# Antibody substitutions against an Rha family transcriptional regulator

The target is an Rha family transcriptional regulator: MDDIKNYNPAEAETLDSREVAEMVGKQHKHLLRDINGYIENMKQGTEPKVGLSAAELKIEPSEFFIPSTYTDSTGRELPCFLVTKKGCEFIANKLTGEKGTKFTHLISLLFLIH

The starting antibody Fv, numbered sequentially along each chain: VH: QVQLVQSGAEVKKPGSSVKVSCKASGGTSNVYIISWVRQAPGQGLEWMGWIMRGQGYTNYAQKFQGRVIITADESSNTAYMELNSLKSEDTAVYYCAKIKRIDEGYRLSAAIFFLDIWGQGTMVTVSS VL: DIVLTQTPLSLPVSLGDQASISCRSSQSLLLSNGNNRLHWYLQKPGQSPKLLIYKASDRYSGVPDRFSGSGSGTDFTLKISRVEAEDLGVYFCSQTSLTPQATFGAGTKLELK

Modelled complex:
Amino acid sequence: MDDIKNYNPAEAETLDSREVAEMVGKQHKHLLRDINGYIENMKQGTEPKVGLSAAELKIEPSEFFIPSTYTDSTGRELPCFLVTKKGCEFIANKLTGEKGTKFTHLISLLFLIH
Amino acid sequence: QVQLVQSGAEVKKPGSSVKVSCKASGGTSNVYIISWVRQAPGQGLEWMGWIMRGQGYTNYAQKFQGRVIITADESSNTAYMELNSLKSEDTAVYYCAKIKRIDEGYRLSAAIFFLDIWGQGTMVTVSS
Amino acid sequence: DIVLTQTPLSLPVSLGDQASISCRSSQSLLLSNGNNRLHWYLQKPGQSPKLLIYKASDRYSGVPDRFSGSGSGTDFTLKISRVEAEDLGVYFCSQTSLTPQATFGAGTKLELK
């Protein structure tokens, strides 16, 4: 609890994807699959349409999900993401029902103590 | 203990390309981030970009965007940095270095990164 | 973008001297958990850089205790209590962002008078 008072989301604080997986009730490997899919969709959605250029539609996936690694208990390096506030909100919008409501509330509390 | 061994020195003409290799050995993981940093003679260190092995994610410094391509060969545990359209200003020692992450704190803990393992460097000379 | 400014750029010393090197950051490097994301590297002549100090003040494995780092936020200092011949070379301060992108100071050459 005391550590929450010292956080400032405006300083680009993030949640580790392992934490996000626990908070949303998913296995970490499944969340990683979801996030990799979200990133791929963001890249493919930048093709120009009538009235807009590709640059104007450019979405930078790293504003949401920053690729990273961690070391497990056996000393093995494994993939993860650092999930930004935007990334948490993106994930929350993909959840339905009570899970989505609870996660959105938790994000608001964690990032509002800026 | 991970060690990074780079390919040998190269002499190139302006307008050509160079591809430097960085082979990791002694590690147990296929997933790690290799950064590339260069140093012109008598100059400081300049970050160029990185690749996350195993996942294929890359990130390039704006200065090198469009000229640098960083790749990896999963089967050989080797990363590559290719720099195109070489100019004399690209004469430098090119280093690969492994990113190390450490964490402390609570849920919104800020991860800390630094370059803890460096390759021996590869001299690339661009001259007529 | 973060700019790291080192002073001095050249530091002539005699063996046994104390040495002090400054690094100033254009933005605070102090994180919400109290850590500073400021690191020091030493590049000896003809060698690759090697990590010396991380988190402003923590010595990396094998680094002698005559090296000490201090400072917080935007102002950081590396001190060598008694310079030895093996300490000669170029000292770089550095930070690495969350993305992770590294930034380096211009370097301070520690050299004999």

All structures and binding effects here are computed rather than measured.

## VH Y32R/Y57D

What happens to binding when the antibody carries VH Y32R/Y57D? Predicted binding deteriorates sharply, and the starting design stays.

VH Tyr57, in CDR-H2, hydrogen-bonds to target Asn36 and rests against target Ile39, Pro67 and Phe81. VH Tyr32, in CDR-H1, only grazes target Thr69 and Glu77. The variant cannot be placed reliably, so its contacts are unknown. A short, charged aspartate probably suits the hydrophobic patch poorly, though the arginine may share the blame.

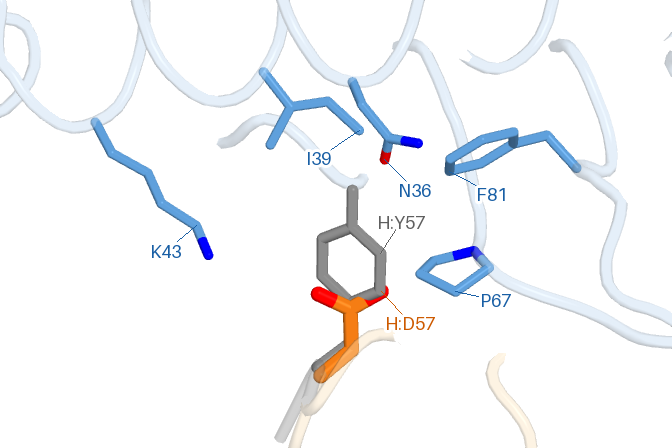
VH Y57D, with the old side chain gray, the new one orange, and target Asn36, Ile39, Pro67 and Phe81 blue. Only one of the repeated predictions is pictured each time, with dashes for its possible hydrogen bonds; only those that persist from model to model count as bonds in the text.

## VH I33D/K98L

Would VH I33D/K98L tighten or loosen the grip on the target? It is predicted to loosen it greatly, and both substitutions are dropped.

VH Lys98, in CDR-H3, forms a salt bridge with target Glu77, which leucine cannot do. VH Ile33, in CDR-H1, brushes target Pro67 and Ser68. No dependable structure emerges, but removing a positive charge and adding a negative one near that glutamate is a plausible cause.

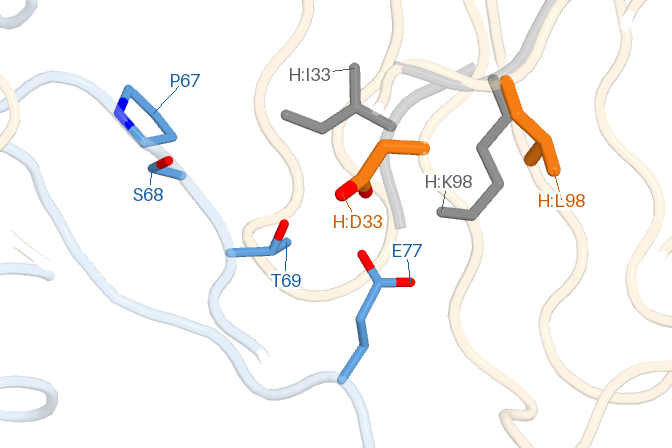
VH I33D/K98L laid onto the earlier design's pose, with target Pro67, Ser68, Thr69 and Glu77.

## VH Y106M/R107I

Is the VH Y106M/R107I variant a stronger or weaker binder than the best design so far? Neither: it is modelled as about on par, and is not kept.

In CDR-H3, neither tyrosine nor methionine at VH 106 makes lasting contact. VH Ile107 gives up the arginine's salt bridge to target Glu19 but still leans on target Leu110, suggesting that this bridge is dispensable.

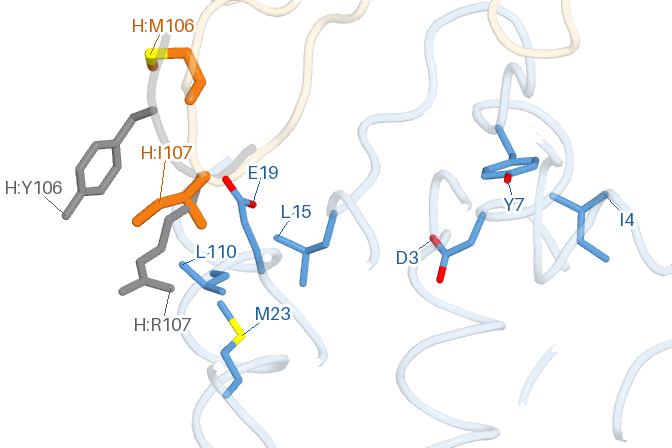
VH Y106M/R107I with target Leu15, Glu19, Met23 and Leu110.

## VH F113I/VL L98F

How does binding respond to VH F113I/VL L98F? It is expected to deteriorate, so the starting design remains.

VH Phe113 in CDR-H3 and VL Leu98 in CDR-L3 both sit against target Leu82. VH Ile113 loses that contact, while VL Phe98 keeps it and adds target Ala10, Thr14 and Ile66. The antibody also shifts: VH Ile33 meets target Ser68, but VH Ser29 loses its packing and hydrogen bond with target Glu77, and VH Gln55 leaves target Pro79. These losses may outweigh the larger ring's gains.

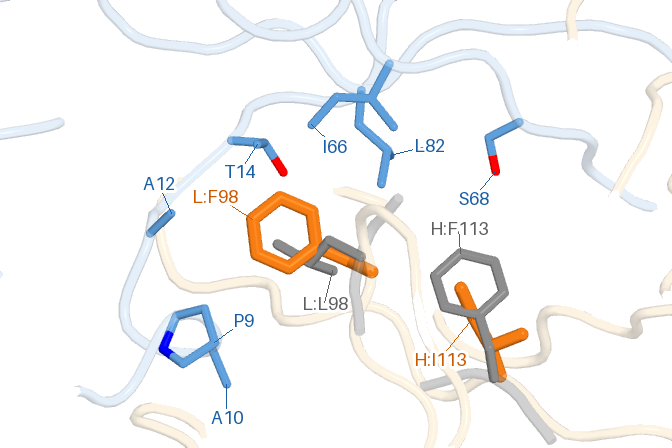
VH F113I/VL L98F with target Ala10, Thr14, Ile66 and Leu82.

## VH T28S/VL S32T

Would VH T28S/VL S32T tighten or loosen the grip? Likely neither, by the prediction, and the pair is set aside.

In CDR-H1, VH 28 trades a faint contact with target Gly75 for one with Arg76. In CDR-L1, VL Ser32 skims target Asn8 and Glu11, whereas threonine hydrogen-bonds to target Glu13 in a shifted pose. The new bond brings no evident gain, perhaps because it merely replaces bonds to water.

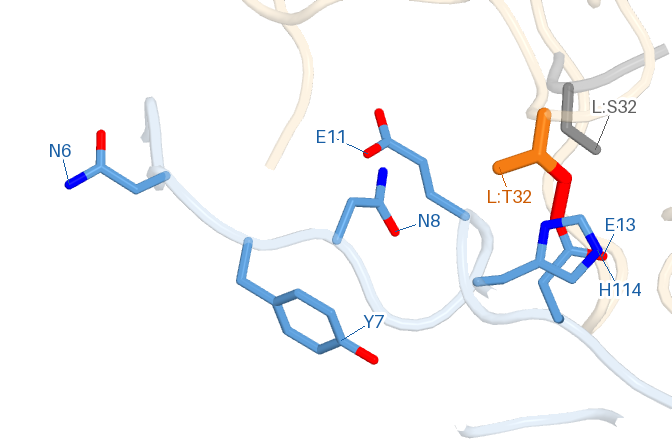
VL S32T with target Asn8, Glu11 and Glu13.

## VH I33F/VL L98I

Is VH I33F/VL L98I stronger or weaker than the best design so far? It is predicted to be stronger, and both substitutions are carried forward.

VH Phe33 settles against target Ser68 and Thr69, on a strand the isoleucine hardly reaches. At VL 98, packing moves from target Leu82 to Ala10, Glu11 and Ile66. Elsewhere, VH Gln55 leaves target Pro79, and VH Asp103 nears the like-charged target Asp16. A better fit seems to outweigh those costs, though neither substitution is tested alone.

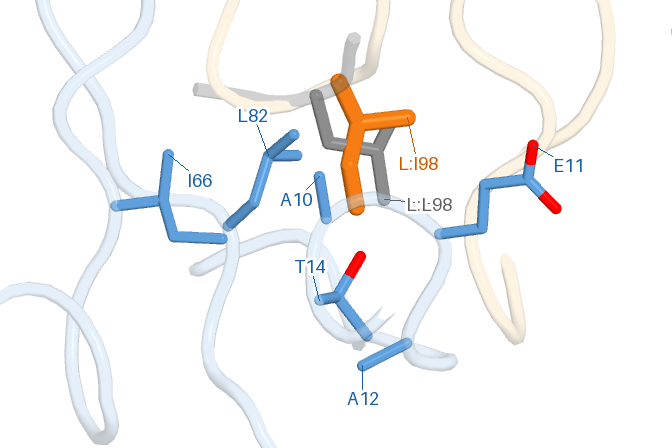
VL L98I with target Ala10, Glu11, Ile66 and Leu82.

## VH S29D/Y57L

What happens to binding with VH S29D/Y57L? Computed binding falls steeply, and the variant is discarded.

VH Leu57 retains only target Pro67, losing the tyrosine's hydrogen bond to target Asn36 and its packing with Ile39 and Phe81. VH 29, in CDR-H1, stays in light contact with target Arg76 and Glu77. Hydrophobicity alone appears unable to replace tyrosine's reach and hydroxyl, although an aspartate near the glutamate could also hurt.

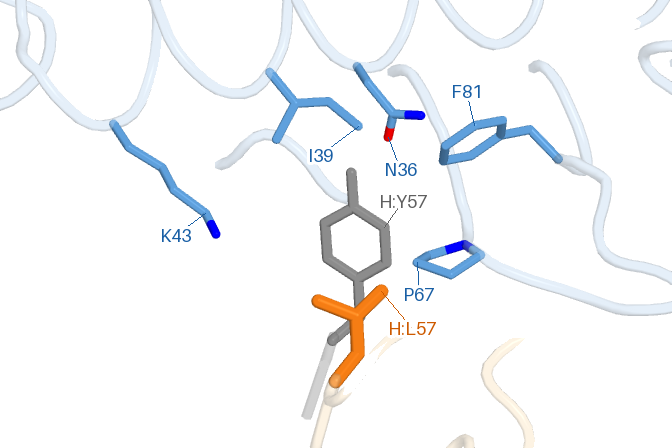
VH Y57L with target Asn36, Ile39, Pro67 and Phe81.

## VH V31L/VL S97V

Would VH V31L/VL S97V tighten or loosen the hold on the target? It loosens the modelled hold and is not adopted.

In CDR-H1, VH Val31 has no stable contact at this stage, and leucine just reaches target Glu77. In CDR-L3, VL Val97 presses on target Ala10, which serine only brushes. VH Phe33 also gains target Pro67, and VL Thr99 gains target Ile66. These added contacts do not explain the decline.

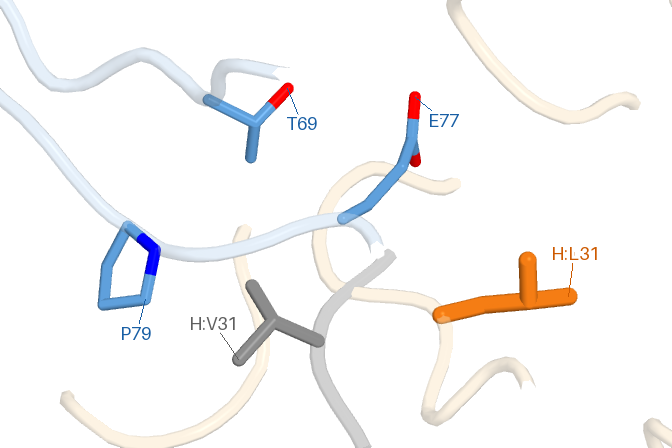
VH V31L with target Thr69, Glu77 and Pro79.

## VH S29G/R107L

Does VH S29G/R107L make a stronger or weaker binder? Neither: it is predicted to roughly match the best design so far, which stays.

VH Gly29 skims target Arg76 and Glu77, as serine does. VH Arg107, only loosely engaged in this design, gives way to a leucine that nestles against target Leu15, Glu19, Met23 and Leu110. This largely hydrophobic surface apparently accepts a nonpolar side chain as readily as arginine.

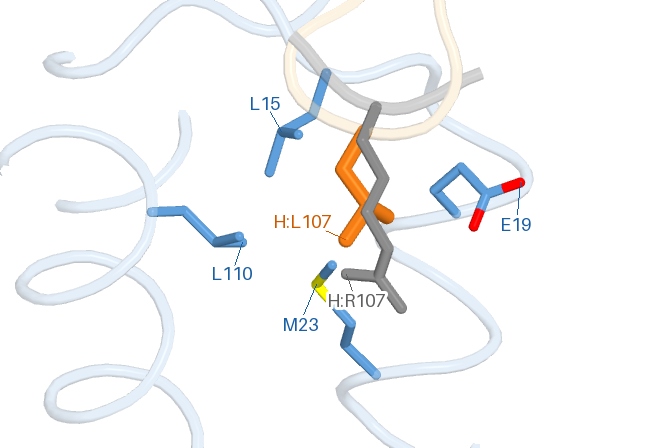
VH R107L with target Leu15, Glu19, Met23 and Leu110.

## VH F33G/S109A

What becomes of binding with VH F33G/S109A? Predicted binding stays about level, and neither substitution is retained.

VH Gly33 loses the ring's packing against target Ser68 and Thr69. In CDR-H3, VH Ala109 only grazes target Thr14, where serine has a backbone-to-backbone hydrogen bond. The contacts do not explain this tolerance, but it hints that the earlier gain does not depend on VH Phe33.

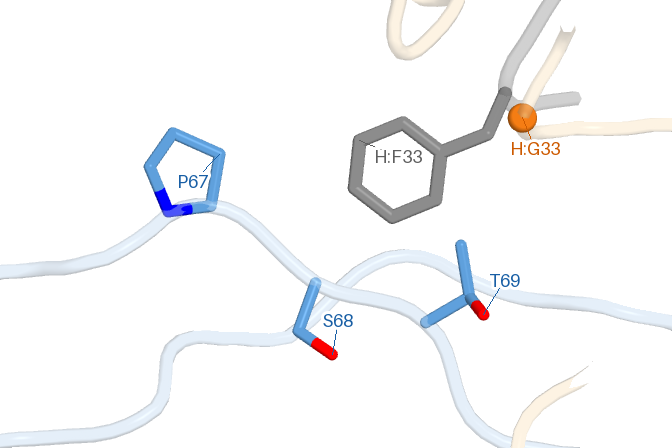
VH F33G with target Pro67, Ser68 and Thr69.

## VH Y57F/R101Y

Would VH Y57F/R101Y tighten or loosen the grip? It is expected to loosen it severely, and the pair is dropped.

Phenylalanine at VH 57 keeps the ring but lacks the hydroxyl for bonding to target Asn36. VH Arg101, in CDR-H3, forms a salt bridge with target Asp16 and a hydrogen bond to the backbone of target Thr69, despite lying near target Arg18. Tyrosine cannot supply that charge. With no trustworthy pose for the variant, either loss, or both, could be responsible.

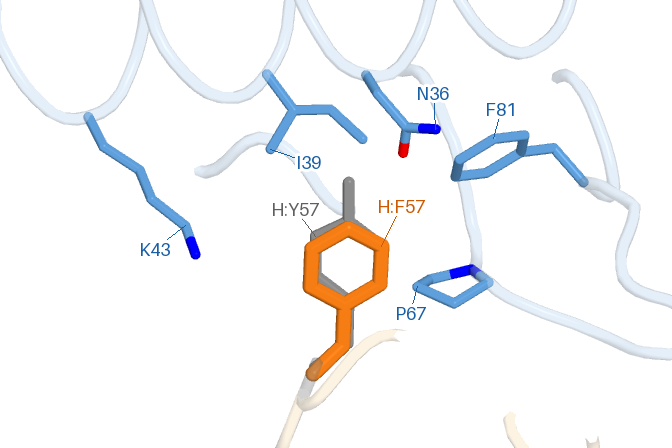
VH Y57F laid onto the earlier design's pose, with target Asn36, Ile39, Pro67 and Phe81.

## VH Y106H/VL T99F

Is VH Y106H/VL T99F stronger or weaker than the best design so far? It is computed to be much weaker and is left behind.

VH Tyr106 now lies against target Asp16 and Arg18. Histidine keeps only the arginine, adding a hydrogen bond to it. In CDR-L3, VL Phe99 packs against target Ile66, which threonine scarcely meets. Since methionine is tolerated at VH 106 in the starting design, the bulky phenylalanine may be the problem, but the contacts leave this open.

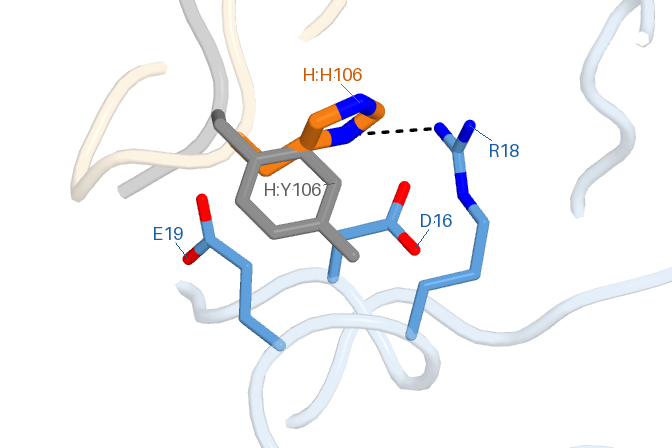
VH Y106H with target Asp16, Arg18 and Glu19.

## VH F113R/VL S32K

What happens to binding when the antibody carries VH F113R/VL S32K? Predicted binding improves, and this becomes the best design so far.

VL Ser32 has no steady partner, whereas lysine lies along target Tyr7 and Glu13 and forms a salt bridge with the latter. Nearby, VL Gln27 gains a hydrogen bond to target Asn8, and VL Ser28 one to the backbone of target Asn6. VH Arg113 largely releases target Leu82, which VH Ala111 picks up. Lysine's length and charge plausibly suit this acidic loop, though the credit belongs to the pair.

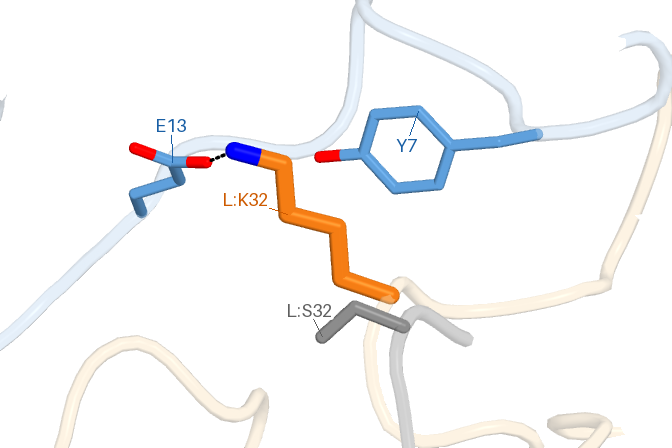
VL S32K with target Tyr7 and Glu13.

## VH I99P/R107S

Would VH I99P/R107S tighten or loosen the grip? It loosens the predicted grip greatly and is not kept.

Here VH Arg107 packs against target Glu19 and Met23 and forms a salt bridge with the glutamate, while serine makes only glancing contacts. VH 99, also in CDR-H3, brushes target Glu77 either way. VH Met52 loses target Ser68 and Thr69 as VH Tyr32 and Phe33 gain packing on that strand, and VH Ala111 leaves target Leu82. Serine may be too small where leucine and isoleucine suffice, or proline may distort the loop.

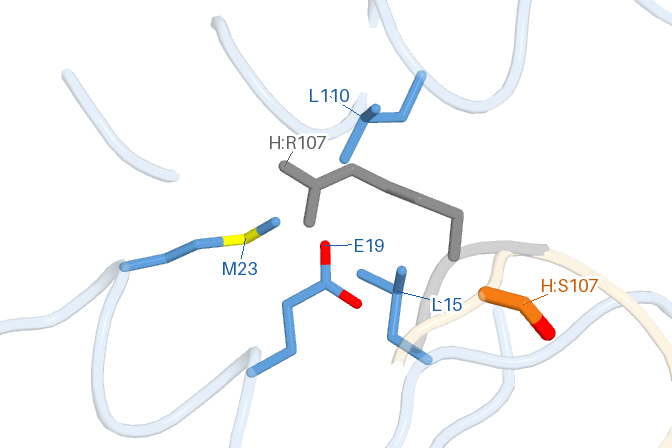
VH R107S with target Leu15, Glu19, Met23 and Leu110.

## The design with VH I33F/F113R and VL S32K/L98I

The best design overall is: VH: QVQLVQSGAEVKKPGSSVKVSCKASGGTSNVYFISWVRQAPGQGLEWMGWIMRGQGYTNYAQKFQGRVIITADESSNTAYMELNSLKSEDTAVYYCAKIKRIDEGYRLSAAIRFLDIWGQGTMVTVSS VL: DIVLTQTPLSLPVSLGDQASISCRSSQSLLLKNGNNRLHWYLQKPGQSPKLLIYKASDRYSGVPDRFSGSGSGTDFTLKISRVEAEDLGVYFCSQTSITPQATFGAGTKLELK

It is predicted to bind far better than the start, with moderate confidence in the modelled interface.

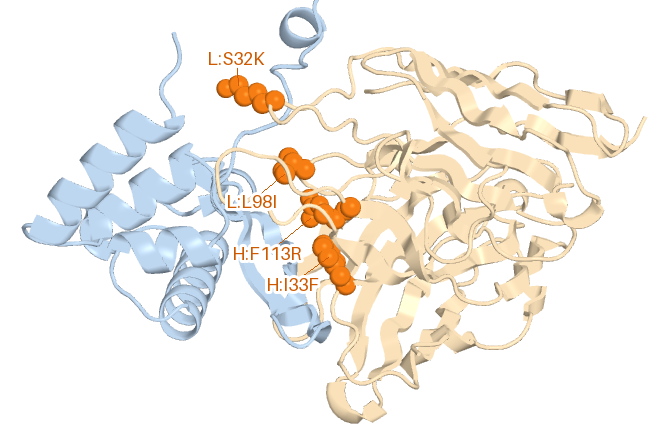
The final complex, with the target pale blue, the antibody pale orange and side chains that differ from the start as orange spheres.

## What this target wants

The predictions favor tyrosine at VH 57, with its ring on target Ile39, Pro67 and Phe81 and a hydrogen bond to target Asn36. They also favor positive side chains facing the target's acids: VH Lys98 and Lys100 at Glu77, VH Arg101 at Asp16, VL Lys32 at Glu13 and VL Arg37 at Glu11.

Hydrophobic packing completes the modelled interface. VH Trp50 and Met52 cover target Pro67, and VH Leu108 meets target Leu15, Leu110 and Phe111, though these antibody positions are never varied. VL Ile98 fits against target Ile66 and Leu82, and VH 107 accepts arginine, leucine or isoleucine.

Because every substitution comes paired, the cautions are inferences. The predictions argue against replacing VH Tyr57, removing the charge at VH 98 or 101, combining proline at VH 99 with serine at VH 107, and placing phenylalanine at VL 98 or 99, even where it adds contacts.